# Substitutions in an antibody Fv designed against ThiS

The target was the sulfur carrier protein ThiS from Bacilli: MKLIINGAEREVDGVQTIADVVAHFGLAGKPLVVEADGAVLTAEQWETADVHANMQIELVHFVGGG

The starting Fv, numbered sequentially along each chain, was: VH: EVQLVESGGGLVQPGGSLRLSCAASGFNFQFRTMNWVRQAPGKGLEWVGQIQPGRVGYTTHYAESVKGRFTISRDDSKNSLYLQMNSLKTEDTAVYYCARWNSLFDGLDYWGQGTTVTVSS VL: DIVMTQTPLSLSVTPGQPASISCKSSQSLLDSDGKTLLNWVLQKPGQSPQRLIYEVSDRFSGVPDRFSGSGSGTDFTLKISRVEAEDVGVYYCMQSLGSPTFGQGTKLEIK

The two are predicted to dock like this:
Amino acid sequence: MKLIINGAEREVDGVQTIADVVAHFGLAGKPLVVEADGAVLTAEQWETADVHANMQIELVHFVGGG
Amino acid sequence: EVQLVESGGGLVQPGGSLRLSCAASGFNFQFRTMNWVRQAPGKGLEWVGQIQPGRVGYTTHYAESVKGRFTISRDDSKNSLYLQMNSLKTEDTAVYYCARWNSLFDGLDYWGQGTTVTVSS
Amino acid sequence: DIVMTQTPLSLSVTPGQPASISCKSSQSLLDSDGKTLLNWVLQKPGQSPQRLIYEVSDRFSGVPDRFSGSGSGTDFTLKISRVEAEDVGVYYCMQSLGSPTFGQGTKLEIK
């Protein structure tokens, strides 16, 4: 499935939900904000929000220090 | 759509001060690391500094050329980024850009149109 | 600070011909996660800078596939397979391993 992740086109296979996308990028359990098509999703919503082709997703990972 | 709009540029004498603003829209500003980048007339790009989100303590980092003279701040309730410039020098003459950090790819993904600062006696 | 050095500083290309821009860093840009933190940025005439390539070779959405990046360690290259009029501008490499630093820029012109 083609997704737009943080402004880049990515072919991501085996994903159905936002939670699957988070896990695909190795960000499960990390301090993270997810935005999908402009909307901030709560962690409960990640498990049930289905992904679709060309969906725009922002994975905003908080990393201490610069 | 993501938009960044800088303002507050102008003419100032050496040793003076100036405050730049950047108004952000089209994204959740409070979660994003924000940067200032400048470009002297006819020259290349120079990173000035950044400020991290409130969730990680609003930590700032600066290029050596501006440390102690420039201060970056933000007001998340106004979706605004600021650059306080003190003790200005002629070499600070530049177009100043506001730019958003992309934390997944570690790069600058959106840029404003810039505001011009001229430091001249 | 990590010093980024671009060559050439200016490049004049006939439309439809390839272009190649070199960027060298003063140290390896490989991070602890195995990523190489080298970016390319384009500034078209009269415009603000815009994103082009991240992690050496990966294009942002909307960047034509005639743009390709390559390299490793300290030596990197941006190639345009067939230059078009819209490609005119100044190309900067940027590292993000430490505090961001840019190369001097390479001005691409059509002759």

All structures, and all judgments of stronger, weaker or unchanged binding, were computed rather than measured.

## Step 1: heavy F31R

With heavy F31R, the starting design was predicted to remain by far the better binder. In CDR-H1, the phenylalanine had rested against target V33 and F62, whereas the variant could not be placed reliably. A charged side chain probably suited this hydrophobic patch poorly.

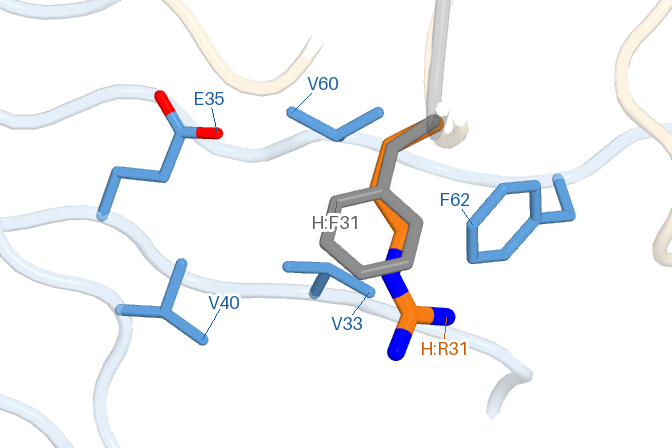
Heavy F31R is overlaid on the earlier pose, with the old side chain gray, the new one orange, and target residues including V33 and F62 blue. Here and below, any dashes link polar atoms that lie close in one sampled model; the text goes by what most predictions agree on, which may be fewer bonds.

## Step 2: heavy F31P/Q52F

Heavy F31P/Q52F underperformed the working design in predicted binding. Heavy F31 had contacted target V33 and F62, while heavy Q52 in CDR-H2 had only grazed target V63, G65 and G66. No dependable pose emerged, and the effect of proline could not be separated from that of the added bulk in CDR-H2.

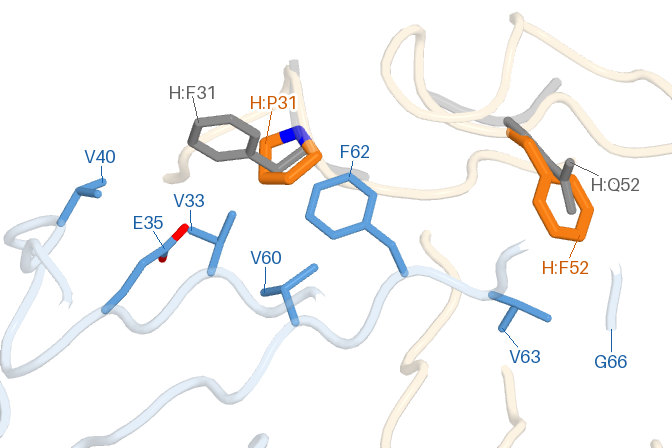
Heavy F31P/Q52F is shown with target V33, F62, V63 and G66.

## Step 3: heavy F31Y/R32L

The computed change in binding for heavy F31Y/R32L was a decrease. Next to heavy F31, heavy R32 had formed salt bridges with target E35 and E58 and lain against V60. Leucine could not supply that charge, but the variant's placement was uncertain and neither substitution was isolated. The starting design was retained.

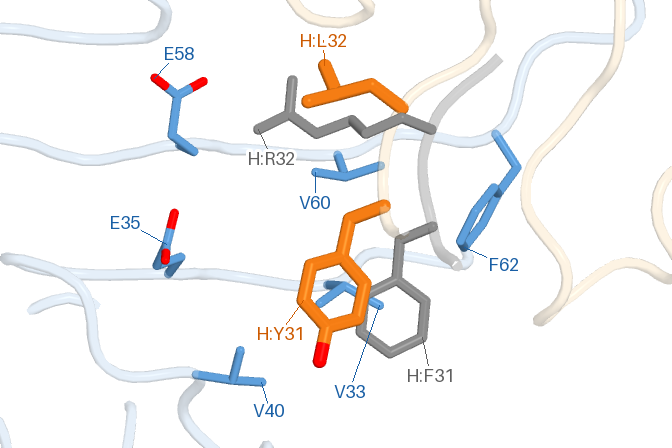
Heavy F31Y/R32L is shown with target V33, E35, E58, V60 and F62.

## Step 4: heavy S103N

Under heavy S103N, predicted affinity moved sharply upward. This CDR-H3 asparagine preserved the serine's hydrogen bond to the backbone of target H61 and also reached V60. Heavy L104 gained contact with target L59, although heavy R32 lost its salt bridge to target E35. The larger polar side chain apparently tightened packing along the target strand, and it entered the working design.

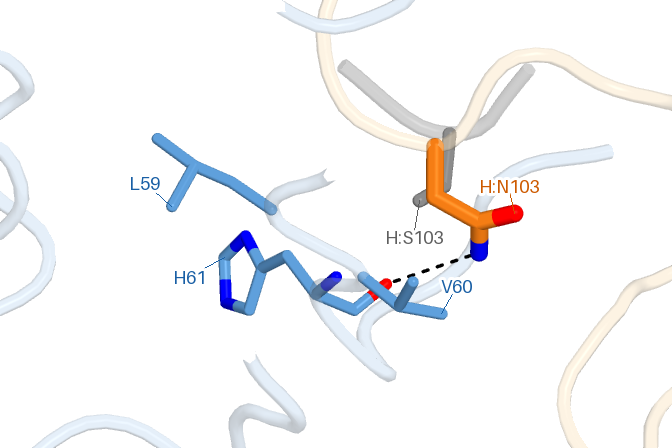
Heavy S103N is shown with target L59, V60 and H61.

## Step 5: heavy R55M

Modelled affinity for heavy R55M was essentially unaltered. In CDR-H2, methionine kept the arginine's contact with target F62 and added V33, while heavy F31 lost contact with target F62. Packing seemed to have been redistributed without net benefit, and arginine was kept.

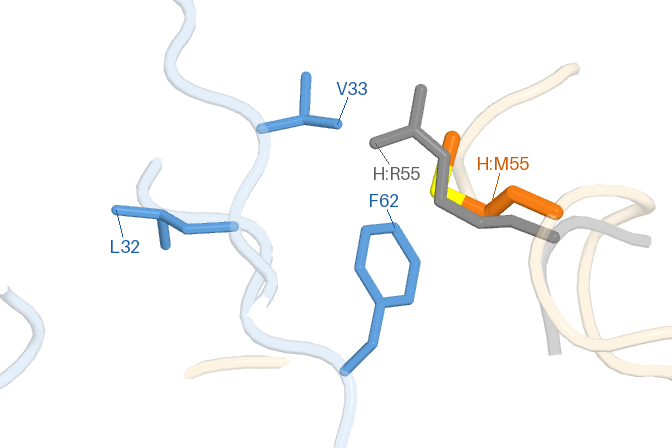
Heavy R55M is shown with target L32, V33 and F62.

## Step 6: heavy N28H

With heavy N28H, the working design was predicted to be outperformed as a binder. The CDR-H1 asparagine had touched and hydrogen-bonded to target E35. Histidine lay against target E35 and V40 and bonded instead to the G38 backbone. Its ring plausibly offered a broader packing surface while retaining a polar group, and it was carried forward.

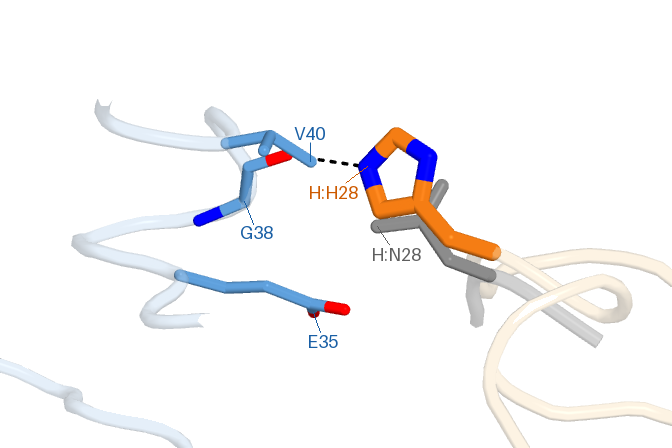
Heavy N28H is shown with target E35, G38 and V40.

## Step 7: heavy N102E

Heavy N102E fell far short of the working design in predicted binding. The CDR-H3 asparagine had hydrogen-bonded to both the backbone and side chain of target N6. Glutamate still touched and bonded to N6 but lost the backbone bond, perhaps because its side chain lacked a donor. The pose shifted, and heavy N103 lost its bond to the target H61 backbone.

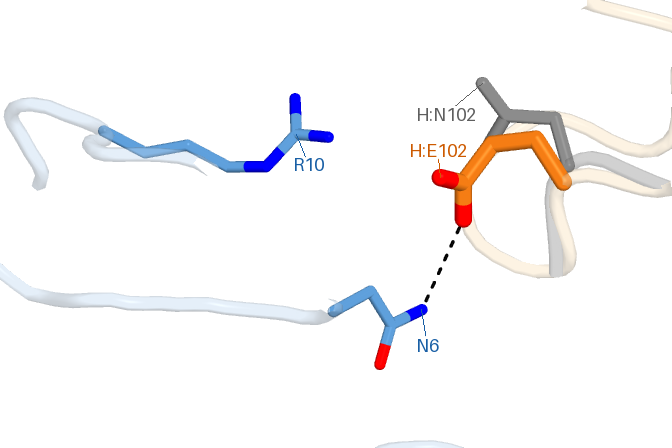
Heavy N102E is shown with target N6 and R10, with the earlier binder overlaid on the new pose.

## Step 8: heavy F31A/R55I

For heavy F31A/R55I, computed binding decreased. Alanine still touched target V33 and F62, and isoleucine still touched F62. Heavy H28 traded its bond to target G38 for a backbone hydrogen bond to E35, and heavy L104 lost target L59. Removing the aromatic ring may have loosened the fit, but neither substitution could be blamed alone.

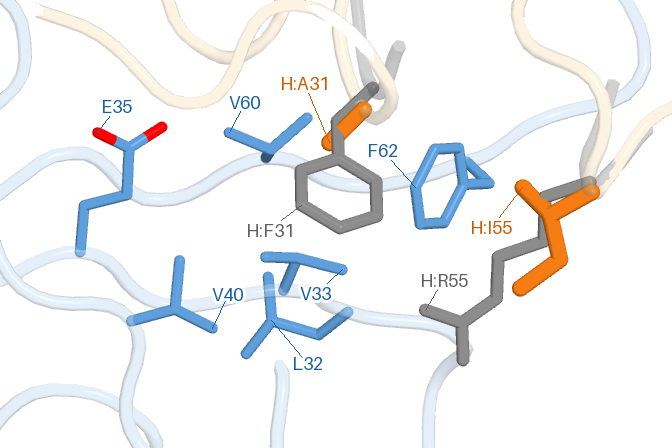
Heavy F31A/R55I is shown with target L32, V33, V40 and F62.

## Step 9: heavy H28Y

Heavy H28Y left predicted affinity about the same. Like histidine, tyrosine rested against target E35 and V40 and hydrogen-bonded to the G38 backbone. Either polar ring appeared to serve, and histidine stayed in the working design.

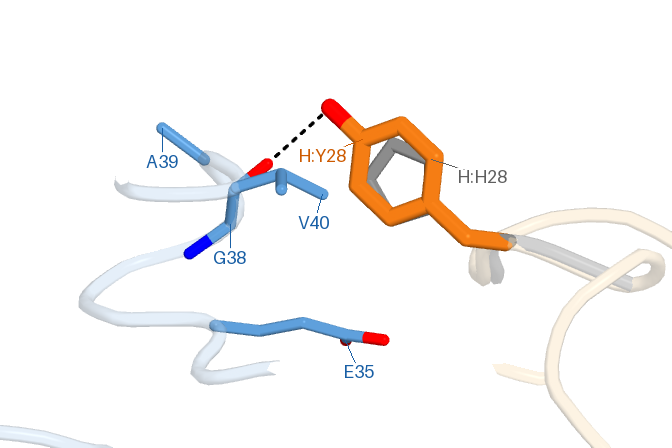
Heavy H28Y is shown with target E35, G38, A39 and V40.

## Step 10: light S61F

With light S61F, the variant was predicted to roughly match the working design as a binder. Both residues at this CDR-L2 position made a backbone-to-backbone hydrogen bond with target G7. That bond required no particular side chain, which probably explained the tolerance. Serine was retained.

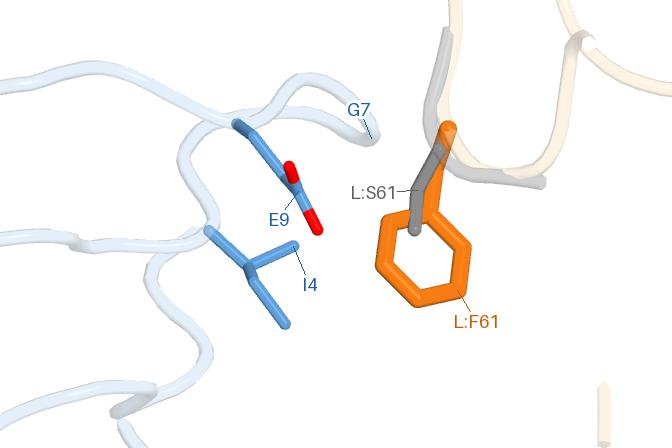
Light S61F is shown with target I4, G7 and E9.

## Step 11: heavy V56L/G107L

Heavy V56L/G107L outperformed the working design in predicted binding. Heavy L56 in CDR-H2 contacted target F62, as valine had, while heavy position 107 in CDR-H3 made no consistent target contact before or after. The contacts did not explain the gain or assign it to either leucine. Both were carried forward.

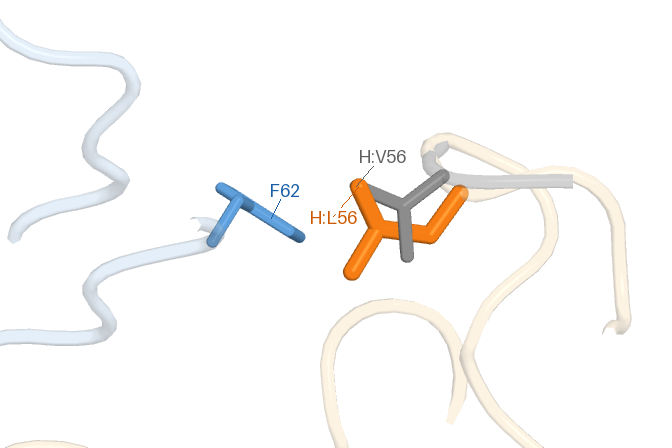
Heavy V56L is shown with target F62.

## Step 12: heavy R32F

The computed effect of heavy R32F was a large decrease in binding. Phenylalanine lay against target E35, E58 and V60 but could not replace the arginine's salt bridge to E58. Heavy H28 also exchanged its bond to target G38 for hydrogen bonding to E35. Added packing apparently did not compensate for removing positive charge from an acidic surface.

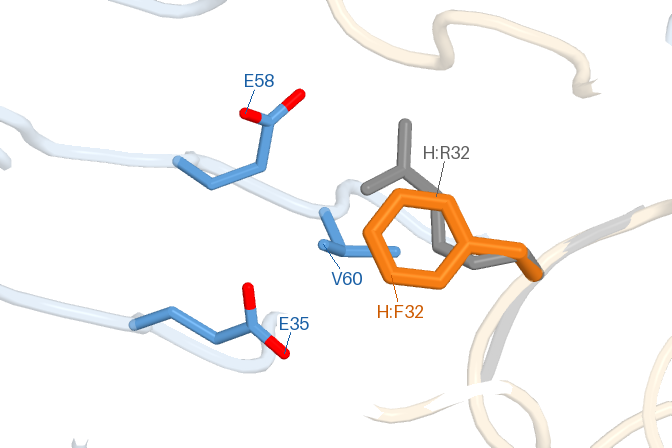
Heavy R32F is shown with target E35, E58 and V60.

## Step 13: heavy F31Y

Under heavy F31Y, predicted affinity hardly moved. The phenylalanine by then contacted target V33, V40 and F62, and tyrosine kept V33 and V40. This tolerance suggested that heavy R32L had driven the loss in step 3, although the surrounding sequence had since changed. Phenylalanine was kept.

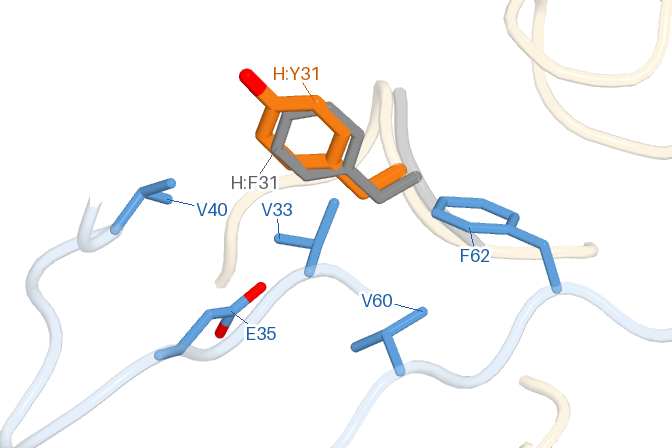
Heavy F31Y is shown with target V33, V40 and F62.

## Step 14: heavy H28N

Modelled affinity for heavy H28N was compromised. The reversion restored the hydrogen bond to target E35 but gave up the V40 contact and the G38 backbone bond. Mirroring step 6, this supported the value of a polar ring here.

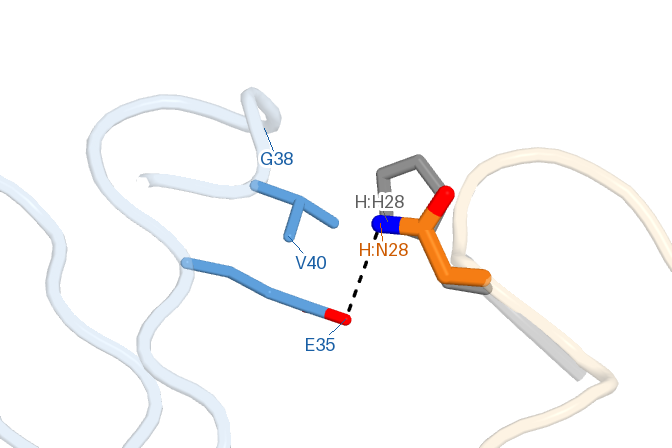
Heavy H28N is shown with target E35, G38 and V40.

## Step 15: heavy R55Y

Against heavy R55Y, the working design was predicted to remain much the better binder. Arginine and tyrosine both contacted target F62, so the contacts left the loss unexplained. Since methionine had been tolerated, the site may have accommodated a flexible chain more readily than a rigid ring.

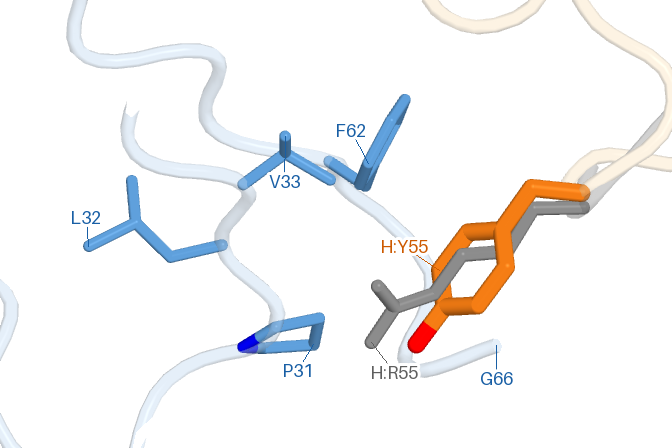
Heavy R55Y is shown with target P31, L32, V33, F62 and G66.

## Step 16: heavy R32M

Heavy R32M greatly underperformed the working design in predicted binding. Methionine preserved contact with target V60 but lost the E58 salt bridge, and heavy H28 again switched its hydrogen bond from target G38 to E35. Together with the leucine and phenylalanine variants, this pointed to charge as the arginine's key contribution.

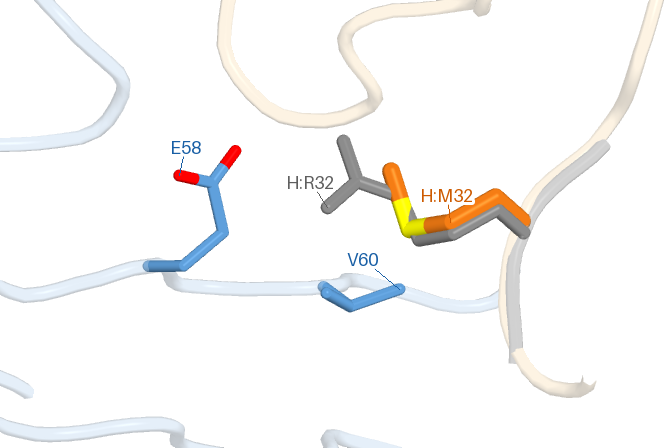
Heavy R32M is shown with target E58 and V60.

## Final design: heavy N28H/V56L/S103N/G107L

The best design overall had a confidently modelled interface and was predicted to bind far better than the starting Fv. Its sequence was: VH: EVQLVESGGGLVQPGGSLRLSCAASGFHFQFRTMNWVRQAPGKGLEWVGQIQPGRLGYTTHYAESVKGRFTISRDDSKNSLYLQMNSLKTEDTAVYYCARWNNLFDLLDYWGQGTTVTVSS VL: DIVMTQTPLSLSVTPGQPASISCKSSQSLLDSDGKTLLNWVLQKPGQSPQRLIYEVSDRFSGVPDRFSGSGSGTDFTLKISRVEAEDVGVYYCMQSLGSPTFGQGTKLEIK

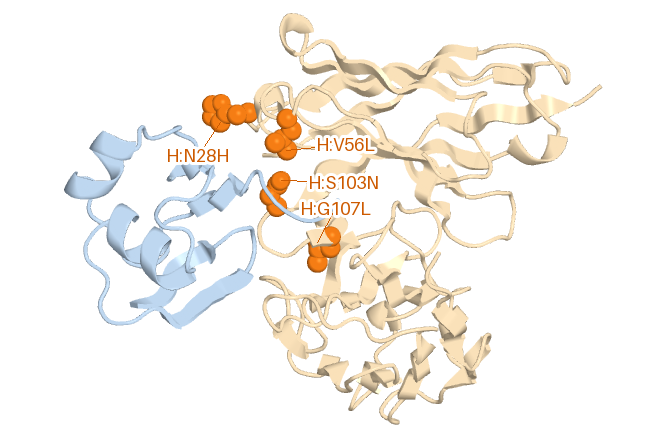
The final complex is shown with the target pale blue, the binder pale orange, and the side chains of heavy N28H/V56L/S103N/G107L as orange spheres.

## What the predictions favored against ThiS

The predictions favored asparagine at heavy 102, bonding to the backbone and side chain of target N6, and at heavy 103, bonding to the target H61 backbone while touching V60. A polar ring at heavy 28, histidine or tyrosine, similarly combined packing with a bond to the target G38 backbone. Acidic target E58 was best met by arginine at heavy 32, alongside heavy R100. That residue was never varied, nor were heavy L104 and F105, which together covered target N6, A8, F25 and L59.

The hydrophobic patch of target V33, V40 and F62 favored phenylalanine or tyrosine at heavy 31 and flexible arginine or methionine at heavy 55. Leucines at heavy 56 and 107 helped as a pair, and light 61 tolerated a bulky replacement. The predictions argued against arginine at heavy 31, hydrophobic replacements at heavy 32, tyrosine at heavy 55 and glutamate at heavy 102.